Researcher: The target is a desulfoferrodoxin ferrous iron-binding domain-containing protein from Alexandrium catenella, possibly just one domain of it, and the site is mostly loops. The target sequence is MGELGSSEPPFAEWEAKGVFEASDEGKWAGKSAKHVPVITSSGGGKVSVNVPHVMEPDHYITSIWIKDEAGKVLDHKMLKPEDGAASADFTVAVGATITAFEQCNQHDVWKSGVFSVE

The starting nanobody, numbered sequentially, is EVQLQASGGGLVQAGGSLRLSCAASGRTLSYYNTAWFRQAPGKEREFVTAISDNGDSTSYTDSVKGRFTISRDNAKNTVYLEMNSLKPEDTAVYYCATSDFSGTVDLRSESTWDYWGQGTQVTVSS

Modelled complex:
């Protein structure tokens, strides 16, 4: 979608099809361990979001985004299979509370639990 | 391009043996659980066996226990089904399928398995 089609990815449209999590896998029984994003903090507001998932041309994590408590998207990273790992680094305010999201091209959107940034 | 290639089928006498192979390209099988299903003429496709992504766990339908063995060779990106003491009722098209689930799921449900290969015919004559 080059410059002419550039806009924020359609996160809301993807989320409307279902957002799954460790406590509610919905139709995706058994898939949370490989789809739920994992957030780690290295201090100073720096966080890394990792999805323990394959990055193959037909089966990969297309994007990672983070939201604040109000549901506002704070930042995102678009991914390609060639990236090799489903990972994104972000910087947010120390003490912020965030939730991480990802979309799998085959298994819908998954979210983490709430995370307090150090 | 992803392909799961099931092969090794053929015609065999009752009591005989066959080894089926499910070889993958474009997909690394050590990241996936793999299953064999089979479909006899006029019947629904049914679960036969599965092996976990790391190979530590296997499951077999009752009618094949002790006769069939599933295994994997990650260096060859291939899952095998060794079939011994074959019976005419084992006659079917055999399919391999993969899924990235963890933990307890309904292995017998086709919806548990995300990607399916083409089948290979096994015919057991009396």
């Amino acid at each position: 979608m080059g410059e002419l089609g550039s806009s924020e990815p359609p996160f809301a449209e993807w989320e409307a099809k279902g957002v799954f999590e460790a406590s509610d896998e919905g139709k995706w029984a058994g898939k949370s361990a490989k789809h739920v994003p994992v957030i780690t903090s290295s201090g100073g507001g720096k966080v890394s979001v990792n999805v323990p998932h394959v990055m193959e041309p037909d089966h990969y994590i297309t994007s990672i985004w983070i939201k604040d408590e109000a549901g506002k998207v704070l930042d995102h990273k678009m991914l390609k299979p060639e990236d090799g790992a489903a990972s994104a680094d972000f910087t947010v305010a120390v003490g912020a509370t965030i939730t991480a999201f990802e979309q799998c091209n085959q298994h819908d959107v998954w979210k983490s639990g709430v995370f307090s940034v150090e | 391009e992803v392909q799961l290639q099931a092969s090794g089928g053929g015609l065999v006498q009752a009591g005989g043996s066959l080894r089926l192979s499910c070889a993958a390209s474009g997909r690394t099988l050590s990241y996936y659980n793999t299953a064999w299903f089979r479909q006899a003429p006029g019947k629904e496709r049914e679960f036969v066996t599965a092996i976990s992504d790391n190979g530590d766990s296997t499951s077999y339908t009752d009618s094949v226990k002790g006769r069939f063995t599933i295994s994997r060779d990650n260096a060859k990106n291939t899952v095998y089904l060794e079939m011994n003491s074959l019976k005419p009722e084992d006659t079917a098209v055999y399919y391999c399928a993969t899924s990235d689930f963890s933990g307890t799921v309904d292995l017998r449900s086709e919806s548990t398995w995300d990607y399916w290969g083409q089948g290979t015919q096994v015919t057991v004559s009396s």

Modeller: All structures and binding effects here are computed, not measured. The site offers positive K31 and K34, negative E56 and D58, several histidines, and small nonpolar patches at A29 and V54.

Researcher: The first step changes the binder's Y to F at position 31 and T to V at 112. True or false: this would outperform the starting design.

Modeller: False, it is predicted to underperform. In CDR1, Y31 rests on target V54 and hydrogen-bonds through its backbone to target K34. T112 in CDR3 makes no lasting contact. Both mutations remove a hydroxyl those contacts don't use, so the loss is unexplained, and the variant's placement is uncertain.

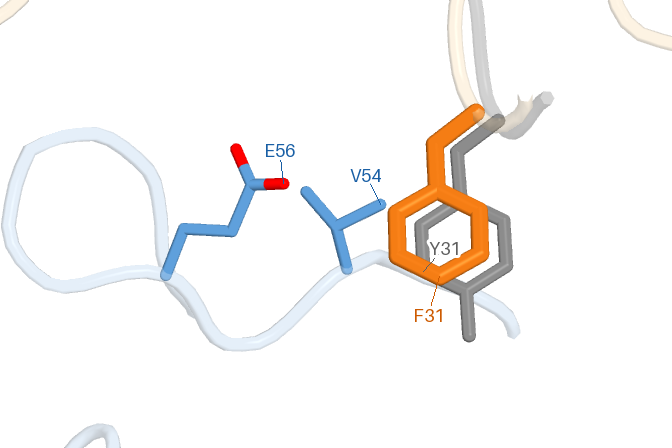
Y to F at 31 near target V54 and E56, with the old side chain gray, the new orange and the target blue. Only one of the repeated predictions is pictured each time, with dashes for its possible hydrogen bonds; the description keeps to bonds found in a majority of the models.

Researcher: Judge Y to W at 32 with D to I at 114: does binding drop?

Modeller: Yes, predicted binding drops, with no reliable pose. Binder Y32 lies against target E56 and H59 and hydrogen-bonds to both. Binder D114 forms a salt bridge with target K31 and a hydrogen bond with target H107. Tryptophan lacks the hydroxyl and isoleucine the charge, so either could be responsible.

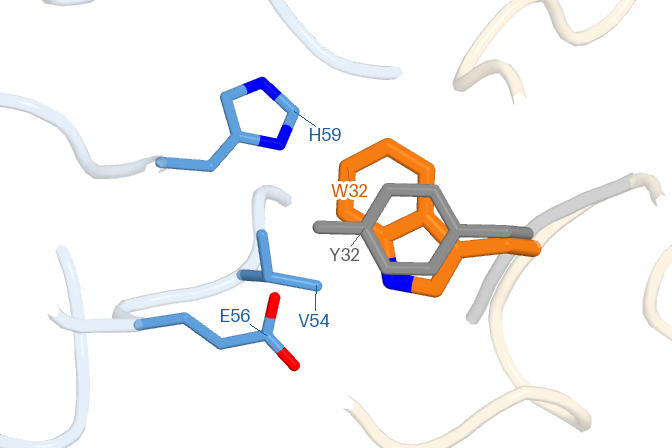
Y to W at 32, overlaid on the earlier pose, near target V54, E56 and H59.

Researcher: True or false: Y to F at 31 with D to Q at 100 would cost some binding.

Modeller: True, binding is predicted to fall, and the pose is unsettled. In CDR3, D100 pairs with target K31 and touches target H59. Neutral glutamine cannot keep that salt bridge, though F31 may contribute too.

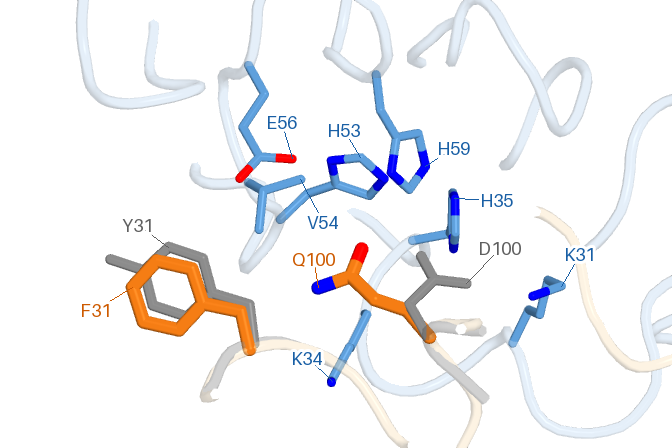
Mutations at 31 and 100, overlaid on the earlier pose, near target K31, K34, V54 and H59.

Researcher: Is D to K at 100, alone, a gain-of-affinity mutation?

Modeller: No, it reduces predicted affinity. No dependable pose emerges, but replacing the acid that pairs with target K31 by another lysine plausibly turns attraction into repulsion.

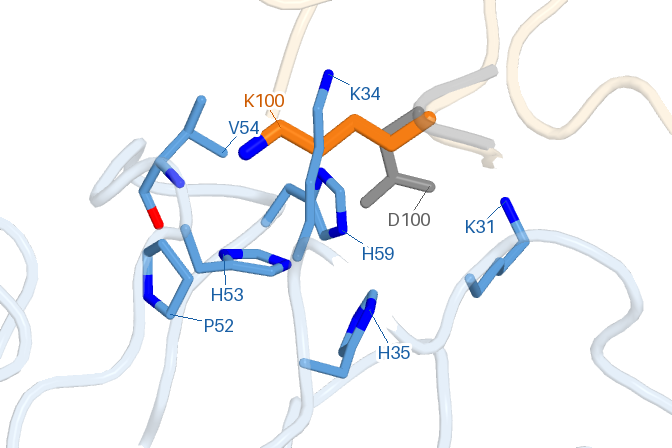
D to K at 100, overlaid on the earlier pose, near target K31, K34 and H59.

Researcher: If we make S to T at 99 and S to D at 102, do we lose affinity?

Modeller: Yes, computed affinity falls, and the placement is doubtful. Binder S99 hydrogen-bonds to target K31, while S102 bonds backbone to backbone with target G30. An added methyl or charge might disturb this close approach of CDR3.

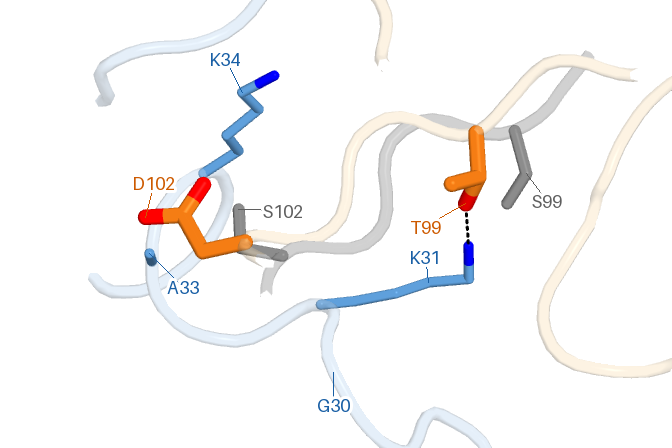
S to T at 99 and S to D at 102 near target G30, K31, A33 and K34.

Researcher: True or false: D to E at 114 would outperform the running best, still the starting design.

Modeller: True, it is predicted to outperform it. Glutamate keeps the salt bridge to target K31 and the hydrogen bond to target H107, and now also nestles against that histidine. The extra methylene seems to add contact while preserving charge. E114 joins the running best.

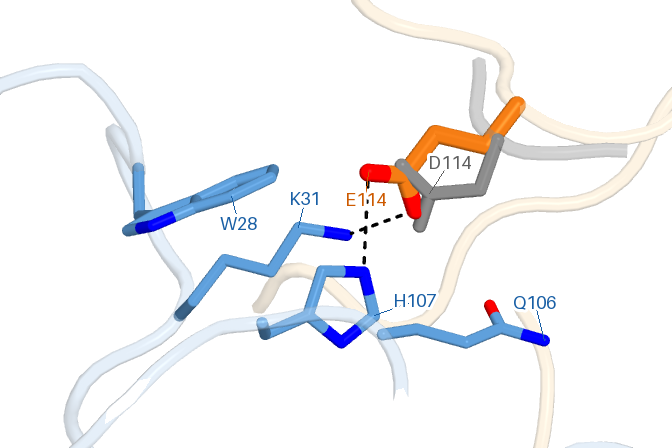
D to E at 114 near target W28, K31, Q106 and H107.

Researcher: Judge Y to H at 32: does binding drop?

Modeller: Yes, it drops sharply in the prediction, leaving no trustworthy pose. Histidine is aromatic and polar but shorter, so it probably cannot reproduce tyrosine's hydrogen bonds to target E56 and H59.

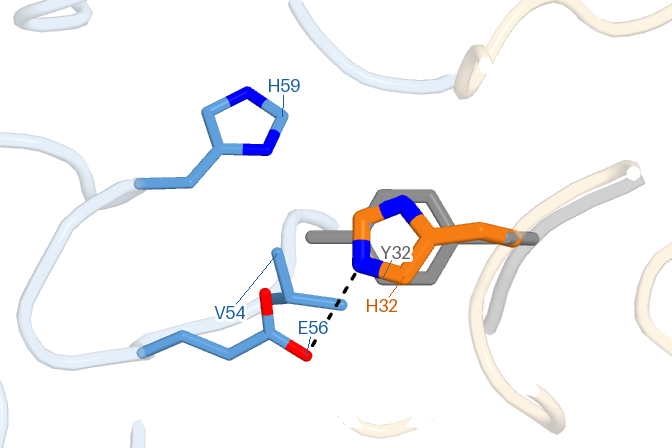
Y to H at 32 near target V54, E56 and H59.

Researcher: True or false: D to Y at 53 with S to T at 102 would cost binding.

Modeller: True, a large loss is predicted, without a clear pose. D53 in CDR2 forms a salt bridge with target K34, which tyrosine cannot. Threonine also adds a branch beside the backbone bond to target G30, so the cause is ambiguous.

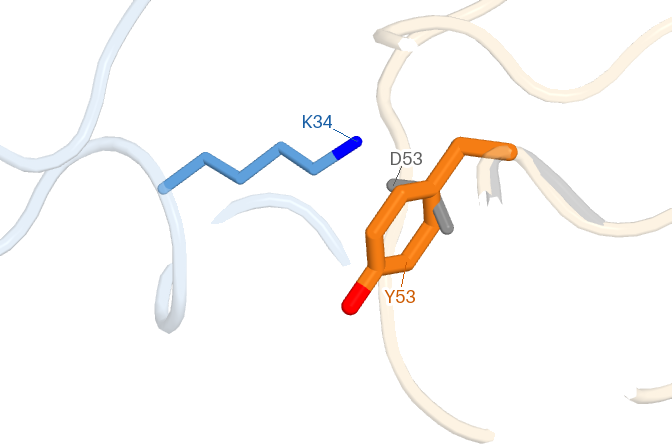
D to Y at 53, overlaid on the earlier pose, near target K34.

Researcher: Does D to F at 53 with V to F at 105 gain affinity?

Modeller: No, modelled affinity is greatly reduced and the pose is unreliable. Target K34 again loses its acidic partner. Meanwhile, binder V105 sits against target A29, where a ring may be too bulky.

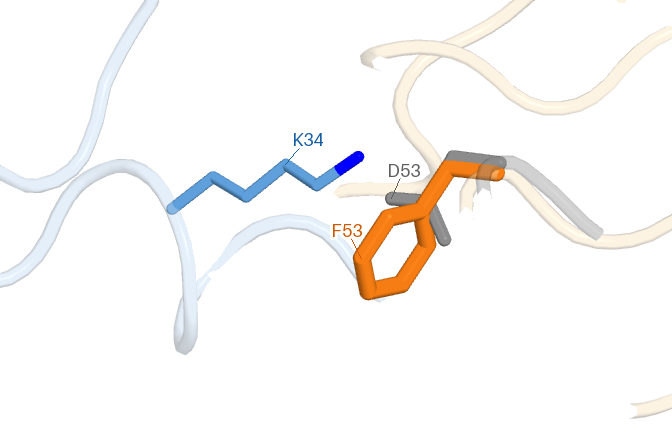
D to F at 53, overlaid on the earlier pose, near target K34.

Researcher: With D to S at 100 and S to T at 102, do we lose affinity?

Modeller: Yes, predicted affinity falls steeply, with no secure placement. Every replacement of binder D100 so far removes its charge pairing with target K31, a plausible common cause, although T102 could also matter.

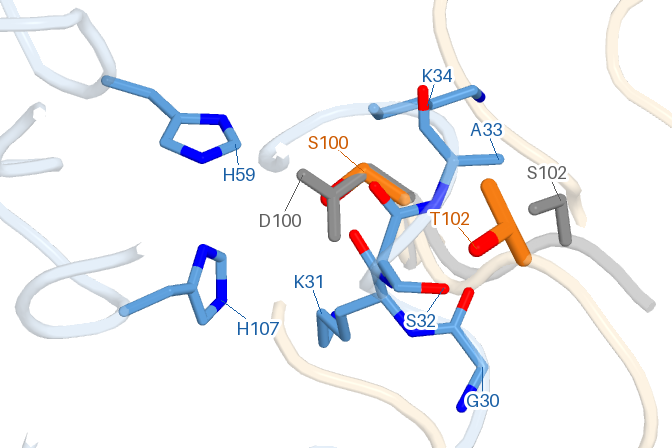
Mutations at 100 and 102, overlaid on the earlier pose, near target G30, K31 and H59.

Researcher: True or false: R to N at 27 with Y to W at 31 would outperform the running best.

Modeller: False, it is expected to underperform badly, and its pose is uncertain. Asparagine gives up the salt bridge from CDR1's R27 to target D58, while tryptophan may crowd target V54. Their effects can't be separated.

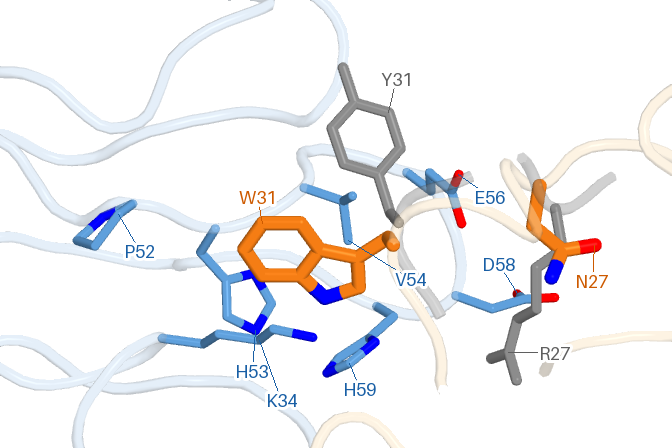
R to N at 27 and Y to W at 31 near target K34, V54, E56 and D58.

Researcher: Judge G to A at 26 with S to N at 102: does binding drop?

Modeller: No, predicted binding climbs. Binder position 26 only grazes the target, at E56 and D58 before and at E56 and P57 after. N102 keeps the backbone bond to target G30 and adds contact with target A33. That may help, but neither mutation is tested alone. Both carry forward.

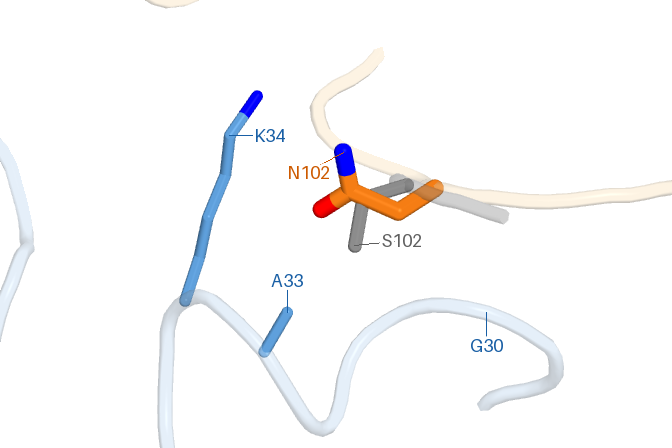
S to N at 102 near target G30, A33 and K34.

Researcher: True or false: A back to G at 26, with Y to R at 31, would cost binding.

Modeller: True, much of the predicted binding is lost, and the pose becomes doubtful. In the running best, Y31 lies against target K34, H53 and V54. Arginine would trade that ring for a positive charge beside a lysine, though the reversion may also count.

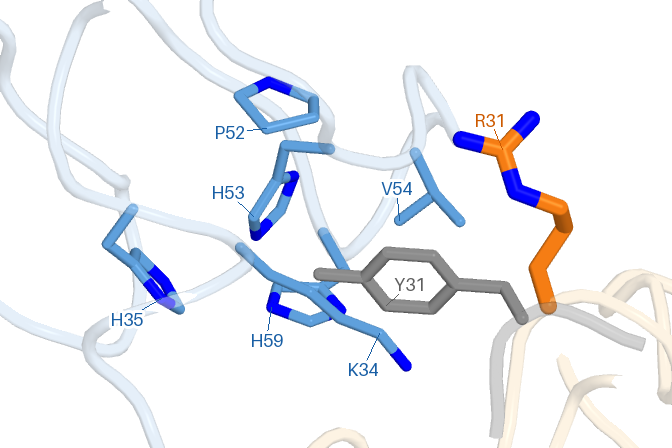
Y to R at 31 near target K34, H53 and V54.

Researcher: Is R to F at 27 a gain-of-affinity mutation?

Modeller: No, it greatly reduces computed affinity, with no convincing pose. Here R27 leans on target E56 and forms salt bridges with both E56 and D58. Phenylalanine offers bulk without charge, which suggests this acidic patch needs a positive partner.

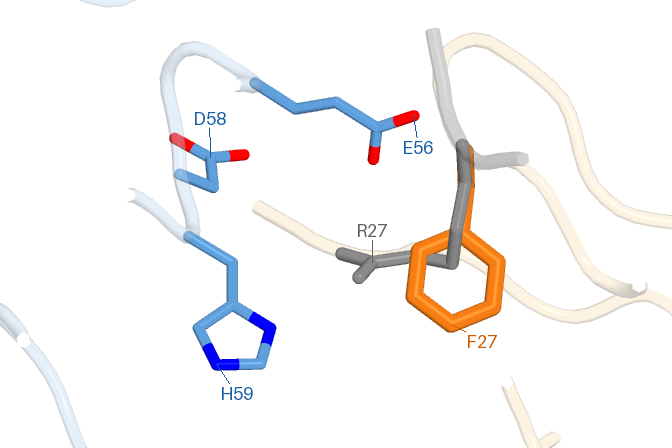
R to F at 27 near target E56, D58 and H59.

Researcher: If we make E to L at 114 and Y to N at 115, do we lose affinity?

Modeller: Yes, predicted affinity falls heavily, and the placement is unclear. Leucine cannot keep the polar bonds to target K31 and H107, and asparagine removes the ring that binder Y115 sets against target H59. Either could hurt.

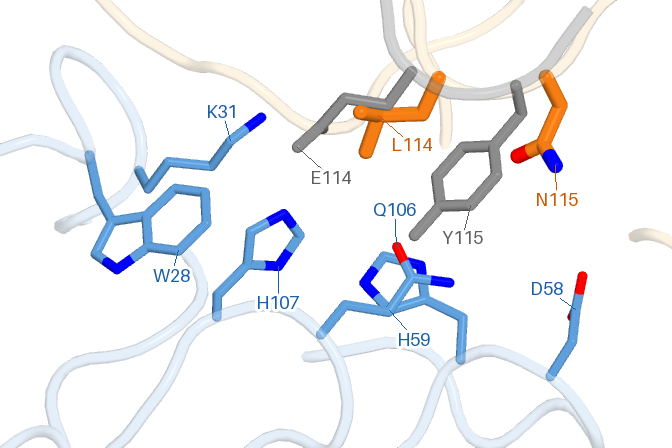
E to L at 114 and Y to N at 115 near target K31, H59 and H107.

Researcher: True or false: F to L at 101 with Y to R at 115 would outperform the running best.

Modeller: False, it is predicted to do far worse, without a dependable pose. Binder F101 covers target G30, whose missing side chain lets a flat ring approach closely. Both this ring and the one against target H59 disappear, so neither loss is isolated.

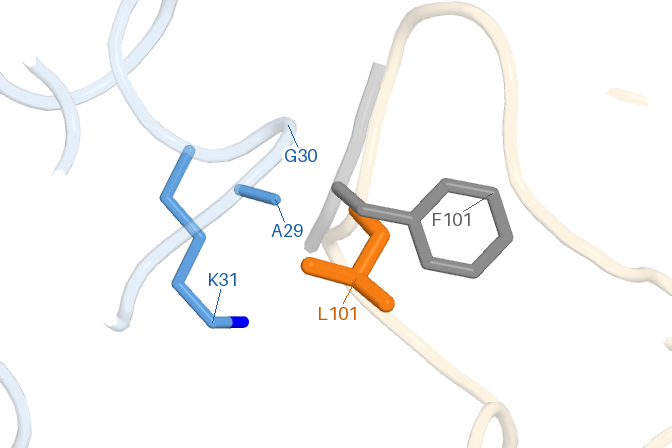
F to L at 101 near target A29, G30 and K31.

Researcher: Judge Y to F at 31 with L to I at 107: does binding drop?

Modeller: No, it climbs in the prediction, and both mutations are kept. F31 retains the backbone bond to target K34 and the packing against target K34, H53 and V54. Binder position 107 has no consistent contact either way, while binder D100 gains a hydrogen bond to target H59. The contacts don't show which mutation helps. Since F31 appears in two earlier losing pairs, its effect may depend on the surrounding sequence.

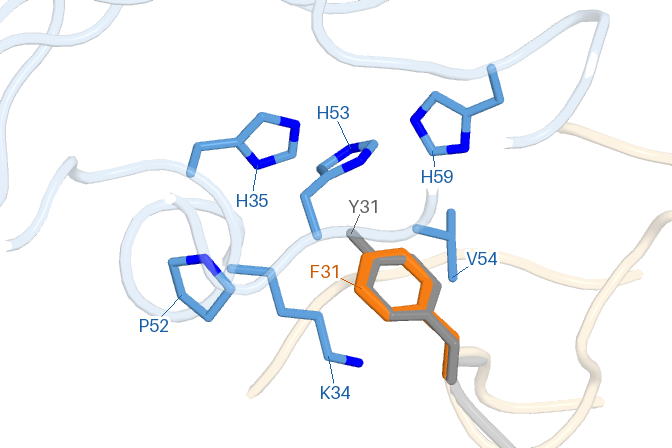
Y to F at 31 near target K34, H53 and V54.

Researcher: Which design is best overall?

Modeller: That one, carrying A26, F31, N102, I107 and E114. It is predicted to bind far better than the start, with moderate confidence in the interface. Its sequence is EVQLQASGGGLVQAGGSLRLSCAASARTLSFYNTAWFRQAPGKEREFVTAISDNGDSTSYTDSVKGRFTISRDNAKNTVYLEMNSLKPEDTAVYYCATSDFNGTVDIRSESTWEYWGQGTQVTVSS

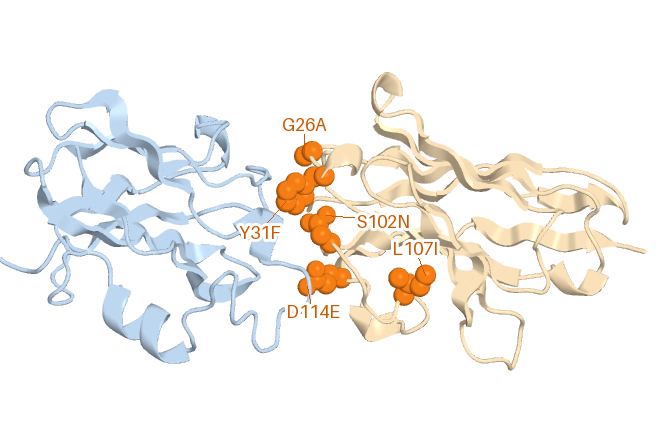
The final complex, with the target pale blue, the binder pale orange and changed side chains as orange spheres.

Researcher: What does this target want from a binder?

Modeller: The predictions favor matched charges: arginine at binder position 27 for target E56 and D58, and acids at 100 and 114 for target K31, with glutamate preferred at 114. An acid at 53 also appears to suit target K34.

They favor tyrosine at binder position 32 for target E56 and H59. Less certainly, they favor phenylalanine or tyrosine at 31, rings at 101 and 115, a compact nonpolar residue at 105, and asparagine at 102, with its backbone bonded to target G30. Avoid removing or reversing the paired charges, or shortening Y32, and be wary of replacing the rings with nonaromatic side chains.